The starting design was an antibody Fv placed against the energy transducer TonB from a Deltaproteobacteria bacterium. Residues are numbered sequentially along each chain, not by an antibody scheme.

Target: MARKLGLEGKVVVSFLLTKQGEVKEIRIEESSSHKLLDENAVDTIKKCSSLFPVPPTDVKVRLPISYRLERAFKE

Starting design: VH: EVQLQESGAELMKPGASVKISCKATGYNVVEYPMEWIKQRPGHSLEWIGEIDQLVGREYYNEKVKGKVTFTADASSNTAYMQLSSLTSEDSAVYYCARSQFNDSYWGQGTTLTVSS VL: DIELTQSPATLSVTPGDSVSLSCRASQSILSLLHWYQQKSHESPRLLIKYASILESGIPSRFSGSGSGTDFTLSINSVETEDFGVYFCQQVYNYPLTFGGGTKLDIK

Predicted starting complex, target first:
């Protein structure tokens, strides 16, 4: 399934991943300069929080997220 | 039901500072970005910036850097914009707004008049 | 900063006319453009989001089109309540700039 994002960029987020598997203290460390991408990045982290591996101790995670155009439908 | 209520009109002297409030109801103000927009009489809308307290980000239009400071207070559910070193060019209506993805909510506007 | 140029600055029409308002961006903003209406002494009201999506509660006589740099707001059969100023805003890149506005006046 192709995802139609008309927007490309990079967002760097950080968060605290606790030994209970919780995501806390989400921050944007580097903005993509695109409001929609920055908001998408934060929303994705919140929605995917239960899918992160649970660490043995609380850790700070720094996560670069790259957004790219998916499949152009040009001829 | 989301509503944004701004503080009342302000009459200020040049050189003073003012703090405009935007009280949110129907959601937690610190969980969504709050934008601020300026409109001088006879001029278009000017985006001032936004505060996103959830992720610790504040964006200021470069044209207002050093003049404007955003804050938000979770306990009163109120966002604030402070303007310093007021001049007549700061006379305008100021709106707070929440615009994220598919939503758009605007305050009623706060008229600031700066006169000597 | 991305500049948005709206034209015409003023458009005088009679109720029942159909009109088109232009917004041109200084660079491609994809489809990341919103349209607002502002009546006298009121806050702006969102009409169209992302160039073509009609906001809930907005009459279907309003429509938006365009992508890249050229965008159009169309009003089919203008009603007396439609008179006011129309602004475009790009939501592509910070700062999220507005156009200069088009005033829709009664002829």
């Amino acid at each position: 399934m192709a995802r139609k994002l008309g927007l490309e960029g990079k967002v760097v987020v950080s968060f605290l991943l606790t030994k209970q598997g919780e995501v806390k203290e989400i921050r944007i460390e580097e903005s993509s300069s695109h409001k929609l991408l920055d908001e998408n990045a934060v929303d994705t982290i919140k929605k995917c929080s239960s899918l992160f591996p649970v660490p043995p101790t609380d850790v700070k995670v720094r996560l670069p997220i790259s957004y790219r155009l998916e499949r152009a439908f040009k001829e | 039901e989301v509503q944004l209520q701004e503080s009342g009109a302000e009459l200020m002297k040049p050189g003073a500072s003012v703090k405009i409030s935007c009280k949110a109801t129907g959601y937690n103000v610190v969980e969504y970005p709050m934008e601020w927009i300026k409109q001088r009489p006879g001029h278009s809308l000017e985006w001032i910036g936004e505060i996103d307290q959830l992720v610790g980000r504040e964006y200021y239009n470069e044209k207002v850097k050093g003049k404007v400071t955003f804050t938000a207070d979770a306990s009163s559910n109120t966002a604030y914009m402070q303007l310093s070193s007021l001049t007549s060019e700061d006379s305008a209506v100021y709106y707070c707004a929440r615009s994220q993805f598919n939503d758009s909510y605007w305050g009623q506007g706060t008229t600031l008049t700066v006169s000597s | 900063d991305i500049e948005l140029t709206q034209s015409p600055a003023t458009l005088s029409v009679t109720p029942g006319d159909s009109v088109s308002l232009s917004c041109r961006a200084s660079q491609s903003i994809l489809s990341l453009l919103h349209w607002y209406q502002q009546k006298s002494h009121e806050s702006p009201r969102l009409l169209i989001k992302y160039a073509s999506i009609l906001e809930s509660g907005i009459p279907s006589r309003f429509s938006g089109s365009g992508s890249g740099t050229d965008f159009t707001l169309s009003i089919n059969s203008v009603e007396t309540e439609d008179f006011g100023v129309y602004f475009c805003q790009q939501v592509y890149n910070y700062p999220l700039t507005f156009g200069g506005g088009t005033k829709l006046d009664i002829k």

Heavy-chain CDR-H2 lay along the target strand containing Ile28, and its Glu50 formed a salt bridge with target Lys35. CDR-H3 rested on the helix bearing target Leu36 and Glu39, while the light chain covered target Leu7 and the Ser33–His34 loop. All structures and effects described here were computed, with predicted complexes judged at their interface, and none was measured.

Trial 1 changed heavy-chain Val55 to Asp and light-chain Leu96 to Trp. Val55 had packed on target Ile26, Arg27, Ile28 and Val42, with a backbone hydrogen bond to Ile28; Leu96 had grazed target Lys35. If both substitutions were made, binding would probably be severely compromised. No reliable pose emerged. Burying a charge among aliphatic side chains may have been costly, as may the bulk of Trp.

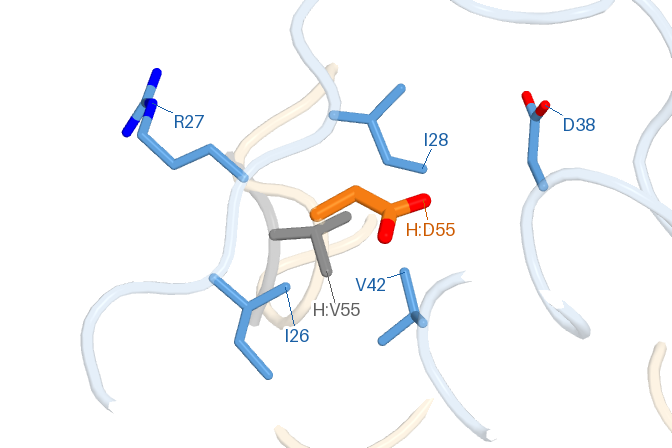
Heavy-chain Val55 to Asp, overlaid on the earlier pose near target Ile26, Arg27, Ile28 and Val42, with the old side chain gray, the new one orange and the target blue. These views use one predicted model apiece and draw its polar contacts as dashes; the text follows the consensus of the predictions, so the two can differ.

Trial 2 changed light-chain Leu30 to Ile and Tyr94 to Ile. Leu30 had lain against target Leu7, and Tyr94 against target Ser33 and Lys35, with a backbone bond to Ser33. The pair shifted predicted binding unfavorably. The complex could not be placed with confidence, perhaps because β-branched side chains fitted poorly at one or both sites.

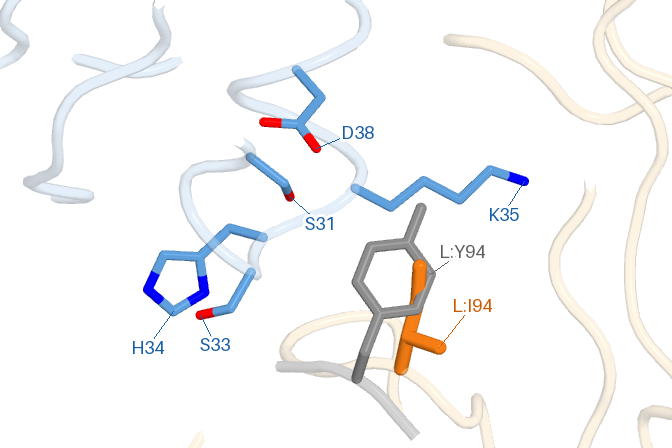
Light-chain Tyr94 to Ile, with target Ser33, His34 and Lys35.

Trial 3 changed light-chain Ser31, which had no stable target contact, to Ile. Scoring suggested essentially unchanged binding. Ile31 and light-chain Leu30 both reached target Leu5, but this added packing apparently counted for little.

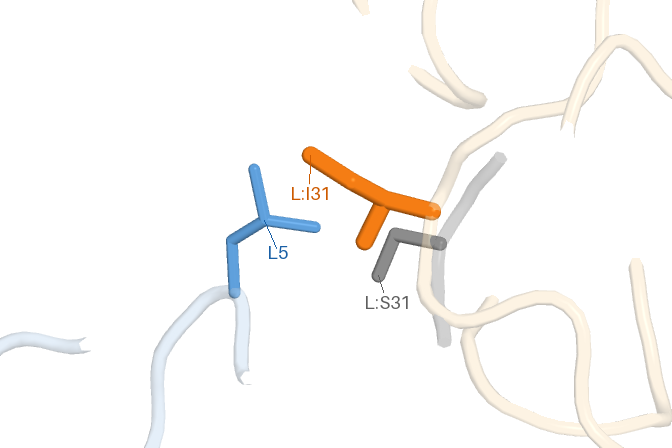
Light-chain Ser31 to Ile, with target Leu5.

Trial 4 changed heavy-chain Tyr59 to Arg, heavy-chain Gln100 to Leu and light-chain Tyr92 to Trp. Tyr59 had hydrogen-bonded to target Ser31 and Asp38, Gln100 had rested on target Glu39, and Tyr92 had packed on target Leu7 and His34. Predicted association was disfavored relative to the working design, the best found so far. With no dependable pose, the loss could not be assigned to any one substitution.

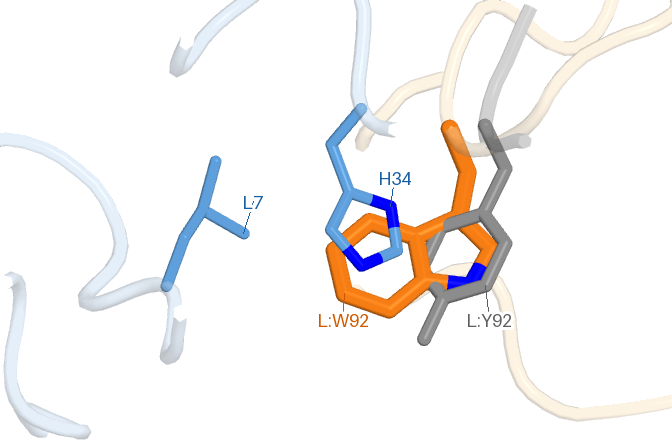
Light-chain Tyr92 to Trp, with target Leu7 and His34.

Trial 5 changed heavy-chain Arg57, which lay on target Ile28, to Lys. With this substitution, binding would probably be untouched. Lys kept the contact, presumably through its similarly long aliphatic stem.

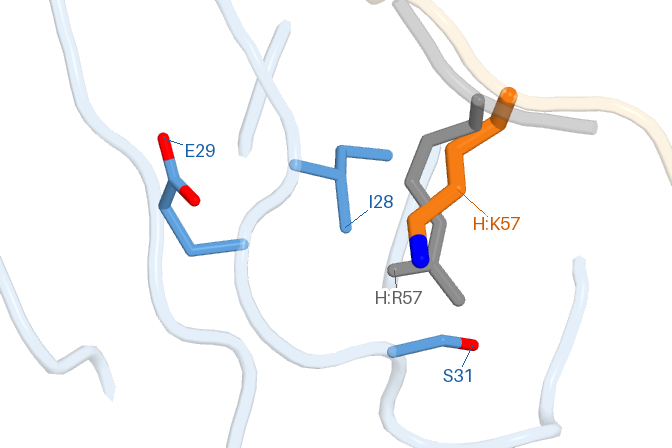
Heavy-chain Arg57 to Lys, with target Ile28, Glu29 and Ser31.

Trial 6 changed heavy-chain Glu50 to Asp and Ser99 to Ile. Glu50 had paired with target Lys35, and Ser99 had brushed target Lys35 and Glu39. Placed in the working design, they weakened predicted binding, and the pose became uncertain. The shorter Asp may have failed to reach the lysine, or Ile may have crowded it.

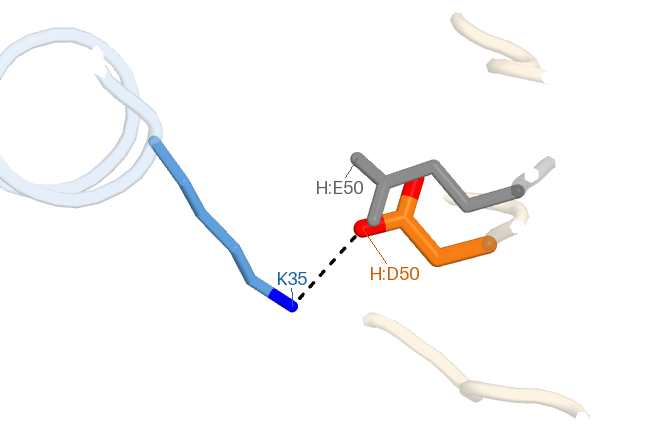
Heavy-chain Glu50 to Asp, with target Lys35.

Trial 7 changed heavy-chain Leu54 to Phe and Val55 to Tyr. Leu54 had only skimmed target Ile26 and Lys46, while Val55 sat against the Ile28 strand. Scoring suggested poorer binding. No convincing pose was found; adjacent aromatic rings may have been too large for this surface.

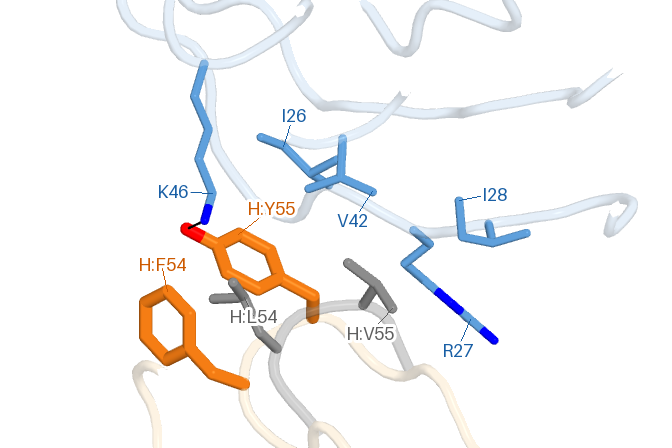
Heavy-chain Leu54 to Phe and Val55 to Tyr, with target Ile26, Ile28, Val42 and Lys46.

Trial 8 changed heavy-chain Tyr59, the hydrogen-bond partner of target Ser31 and Asp38, to Ala. Predicted association was on par with the working design. Ala made no lasting contact, which implied that these bonds were dispensable, perhaps because water could replace them.

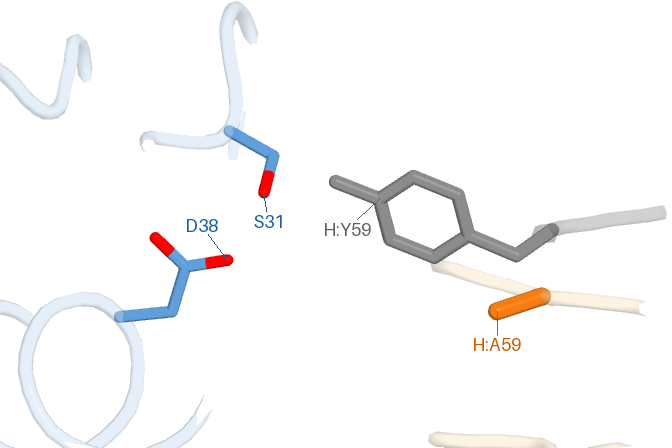
Heavy-chain Tyr59 to Ala, with target Ser31 and Asp38.

Trial 9 changed heavy-chain Arg57 to Ala, heavy-chain Ser99 to Arg and light-chain Leu32 to Phe. These had touched target Ile28, the edges of Lys35 and Glu39, and Leu7, respectively. If all were made, binding would probably be compromised. The pose was unresolved, leaving repulsion between Arg99 and target Lys35, or crowding by Phe32, as conjectures.

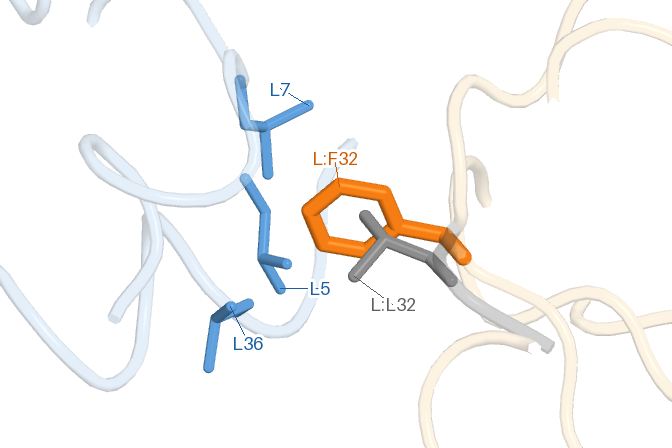
Light-chain Leu32 to Phe, with target Leu5, Leu7 and Leu36.

Trial 10 changed heavy-chain Leu54 to Ser and light-chain Tyr94 to Phe. Leu54 had been marginal to target Ile26 and Lys46, and Tyr94 had lain along target Ser33 and Lys35. The pair shifted predicted binding very favorably and was carried forward. Phe94 kept the tyrosine's contacts and Ser54 still grazed Ile26. Heavy-chain Arg57 gained a salt bridge to target Asp38, while Val55 left Ile26. A smaller, polar residue at 54 may have let CDR-H2 settle differently, although this trial did not separate the substitutions.

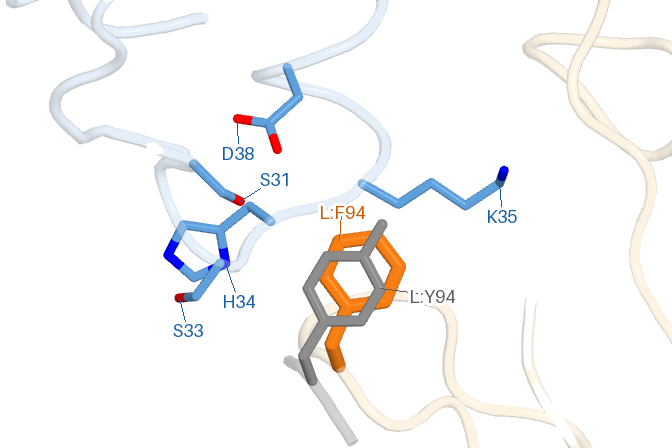
Light-chain Tyr94 to Phe, with target Ser33, His34 and Lys35.

Trial 11 changed heavy-chain Phe101 to Arg. In the working design, Phe101 had packed on target Leu36, Glu39, Asn40, Asp43 and Phe73. Scoring suggested better binding, and Arg101 was retained. It formed a salt bridge with target Asp43, and light-chain Ile53 came onto target Phe73, although the Arg57 bridge was lost. A cation probably suited this acidic helix face better than a phenyl ring.

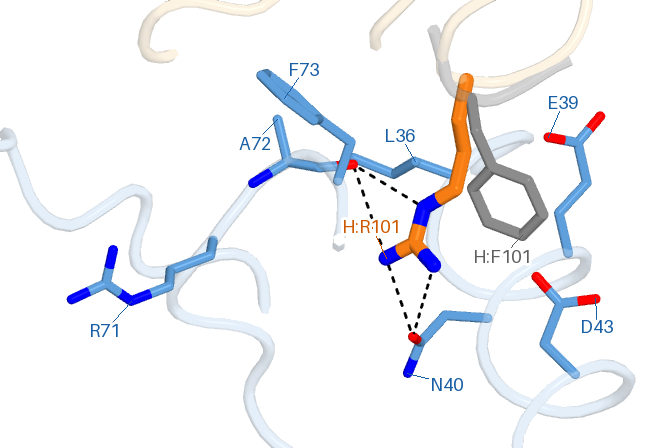
Heavy-chain Phe101 to Arg, with target Leu36, Glu39, Asn40, Asp43 and Phe73.

Trial 12 changed heavy-chain Val55 to Ile and light-chain Leu30 to Tyr. Val55 had been backbone-bonded to target Ile28, and Leu30 had covered target Leu5 and Leu7. Predicted association was strongly disfavored. Ile55 still packed on the strand but lacked the backbone bond, and Tyr30 moved to target Leu69. Light-chain contacts with target Ala72 and Phe73 disappeared, although the Arg57 bridge returned. The larger side chains may have displaced the Fv.

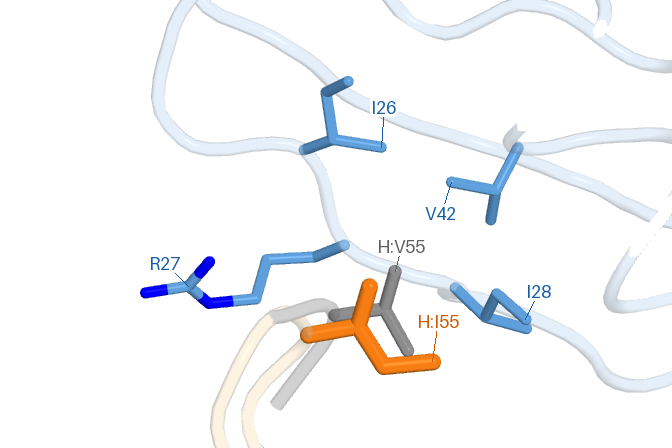
Heavy-chain Val55 to Ile, with target Ile26, Arg27, Ile28 and Val42.

Trial 13 changed light-chain Tyr92 to Leu and Asn93 to Ser. Tyr92 had packed on target Leu7 and His34, bonding to the latter through its backbone, and Asn93 had hydrogen-bonded to target Ser33. With both changes, binding would probably be much weaker. Leu92 bonded instead to the backbone of target Lys35, and Ser93 to His34, suggesting that CDR-L3 had slipped along the target. Contacts with target Leu5, Ala72 and Phe73 were lost elsewhere.

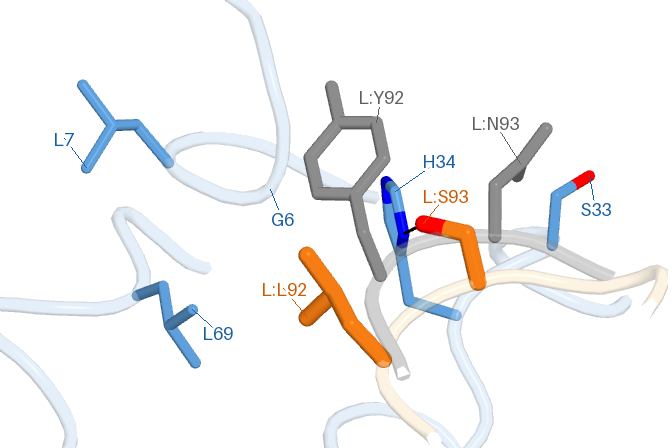
Light-chain Tyr92 to Leu and Asn93 to Ser, with target Leu7, Ser33 and His34.

Trial 14 changed light-chain Ile53, which rested on target Phe73, to Thr. This shifted predicted binding unfavorably. Thr held no steady contact, and heavy-chain Asn102 also lost Phe73. The smaller, more polar side chain probably covered the ring inadequately.

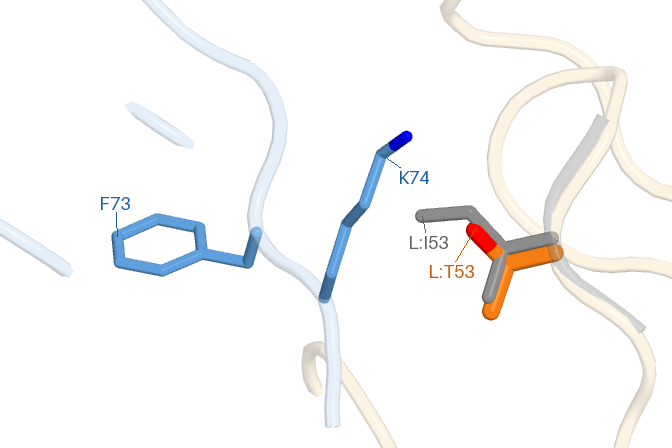
Light-chain Ile53 to Thr, with target Phe73 and Lys74.

Trial 15 returned light-chain Phe94, lying on target Ser33 and Lys35, to Tyr. Scoring suggested about the same binding, so Phe remained. The contacts were preserved and the hydroxyl seemed immaterial, pointing indirectly to heavy-chain Ser54 as the source of the gain in trial 10.

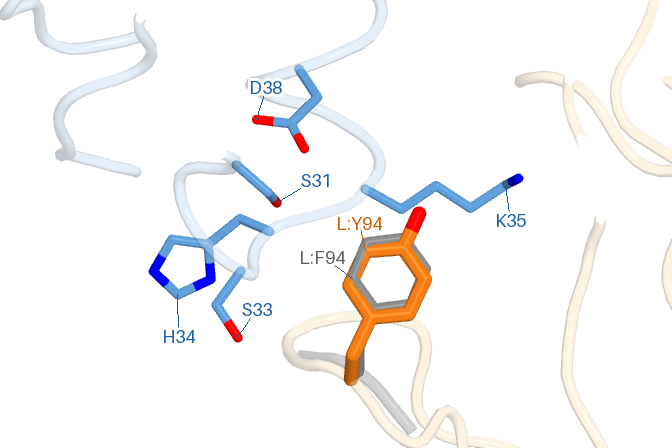
Light-chain Phe94 to Tyr, with target Ser33, His34 and Lys35.

Trial 16 changed heavy-chain Ser99 to Trp, heavy-chain Arg101 to His and light-chain Tyr92 to Ser. Ser99 had grazed target Lys35, Arg101 had paired with target Asp43, and Tyr92 had packed on target Leu7 and His34. Predicted association was less favorable than in the working design. Trp99 added no real contact, His101 offered only a hydrogen bond to Asp43, and Ser92 kept only the backbone bond to His34. Light-chain Asn93 also left target Ser33. These losses apparently outweighed a new salt bridge from heavy-chain Glu35 to target Lys35.

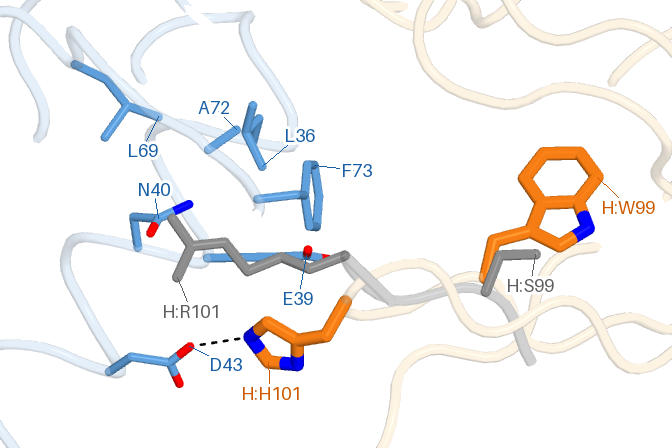
Heavy-chain Ser99 to Trp and Arg101 to His, with target Leu36, Glu39, Asn40 and Asp43.

Trial 17 changed heavy-chain Arg57 to Ser, heavy-chain Gln100 to Thr and light-chain Asn93 to Ile. These had contacted target Ile28, Glu39 and Ser33, respectively. If all were made, binding would probably be improved, and the set was carried forward. Ser57 and Thr100 largely withdrew from the target, while Ile93 packed on Ser33 and His34. Heavy-chain Ser99 and Arg101 gained backbone hydrogen bonds to target Lys35 and Glu39, respectively. Closer seating of CDR-H3 or the new packing may explain the gain, but no substitution was isolated.

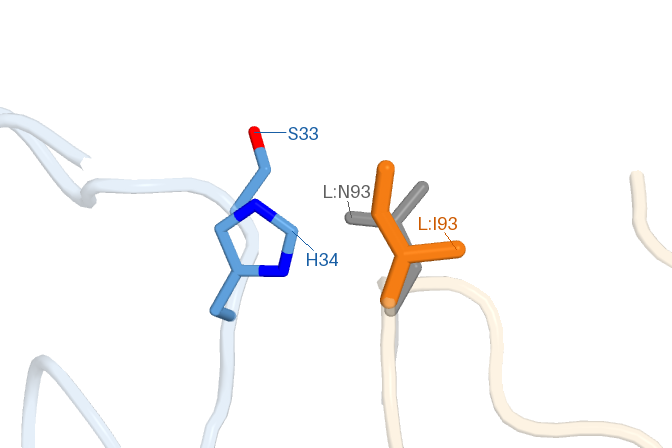
Light-chain Asn93 to Ile, with target Ser33 and His34.

Trial 18 changed light-chain Ile53 to Thr and Tyr92 to Phe. Ile53 had covered target Phe73, and Tyr92 target Leu7 and His34. The pair shifted predicted binding very unfavorably. Thr53 again lost contact, Phe92 kept His34 but exchanged Leu7 for Phe73, and heavy-chain Arg101 loosened from target Glu39 and Asn40. The loss exceeded that from Thr53 alone, hinting that the tyrosine hydroxyl mattered, though the backgrounds differed.

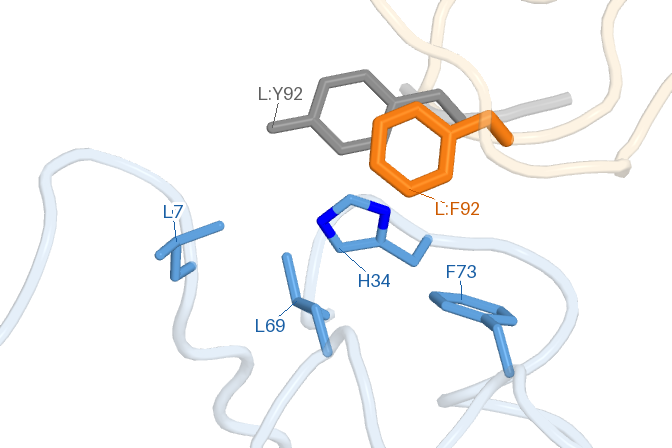
Light-chain Tyr92 to Phe, with target Leu7, His34, Leu69 and Phe73.

The best design overall came from trial 17. It carried heavy-chain Ser54, Ser57, Thr100 and Arg101 with light-chain Ile93 and Phe94. Its interface was modelled confidently, and it was predicted to bind far better than the start.

Final design: VH: EVQLQESGAELMKPGASVKISCKATGYNVVEYPMEWIKQRPGHSLEWIGEIDQSVGSEYYNEKVKGKVTFTADASSNTAYMQLSSLTSEDSAVYYCARSTRNDSYWGQGTTLTVSS VL: DIELTQSPATLSVTPGDSVSLSCRASQSILSLLHWYQQKSHESPRLLIKYASILESGIPSRFSGSGSGTDFTLSINSVETEDFGVYFCQQVYIFPLTFGGGTKLDIK

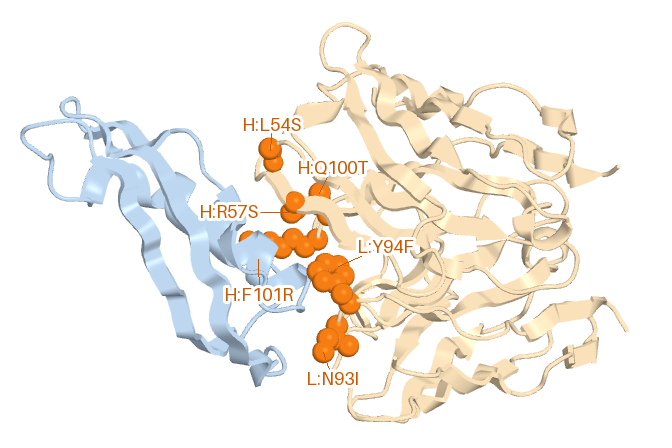
The final complex, with the target pale blue, the binder pale orange and side chains differing from the start as orange spheres.

On the heavy chain, the predictions favored Arg101 against the target's acidic helix face at Glu39 and Asp43, Glu50 opposite target Lys35, and a compact Val55 backbone-bonded to target Ile28. Small residues suited positions 54 and 99, while the long side chains at 57 and 59 appeared dispensable. On the light chain, they favored leucines at 30 and 32 over target Leu5 and Leu7, hydrophobic Ile53 on target Phe73, and Tyr92, Ile93 and either Phe or Tyr at 94 along target Ser33 to Lys35. They argued against Thr at light-chain 53 and, from combined substitutions only, against charge or bulk at heavy-chain 55, bulk at heavy-chain 99, and replacing heavy-chain Glu50 or light-chain Leu30 or Tyr92.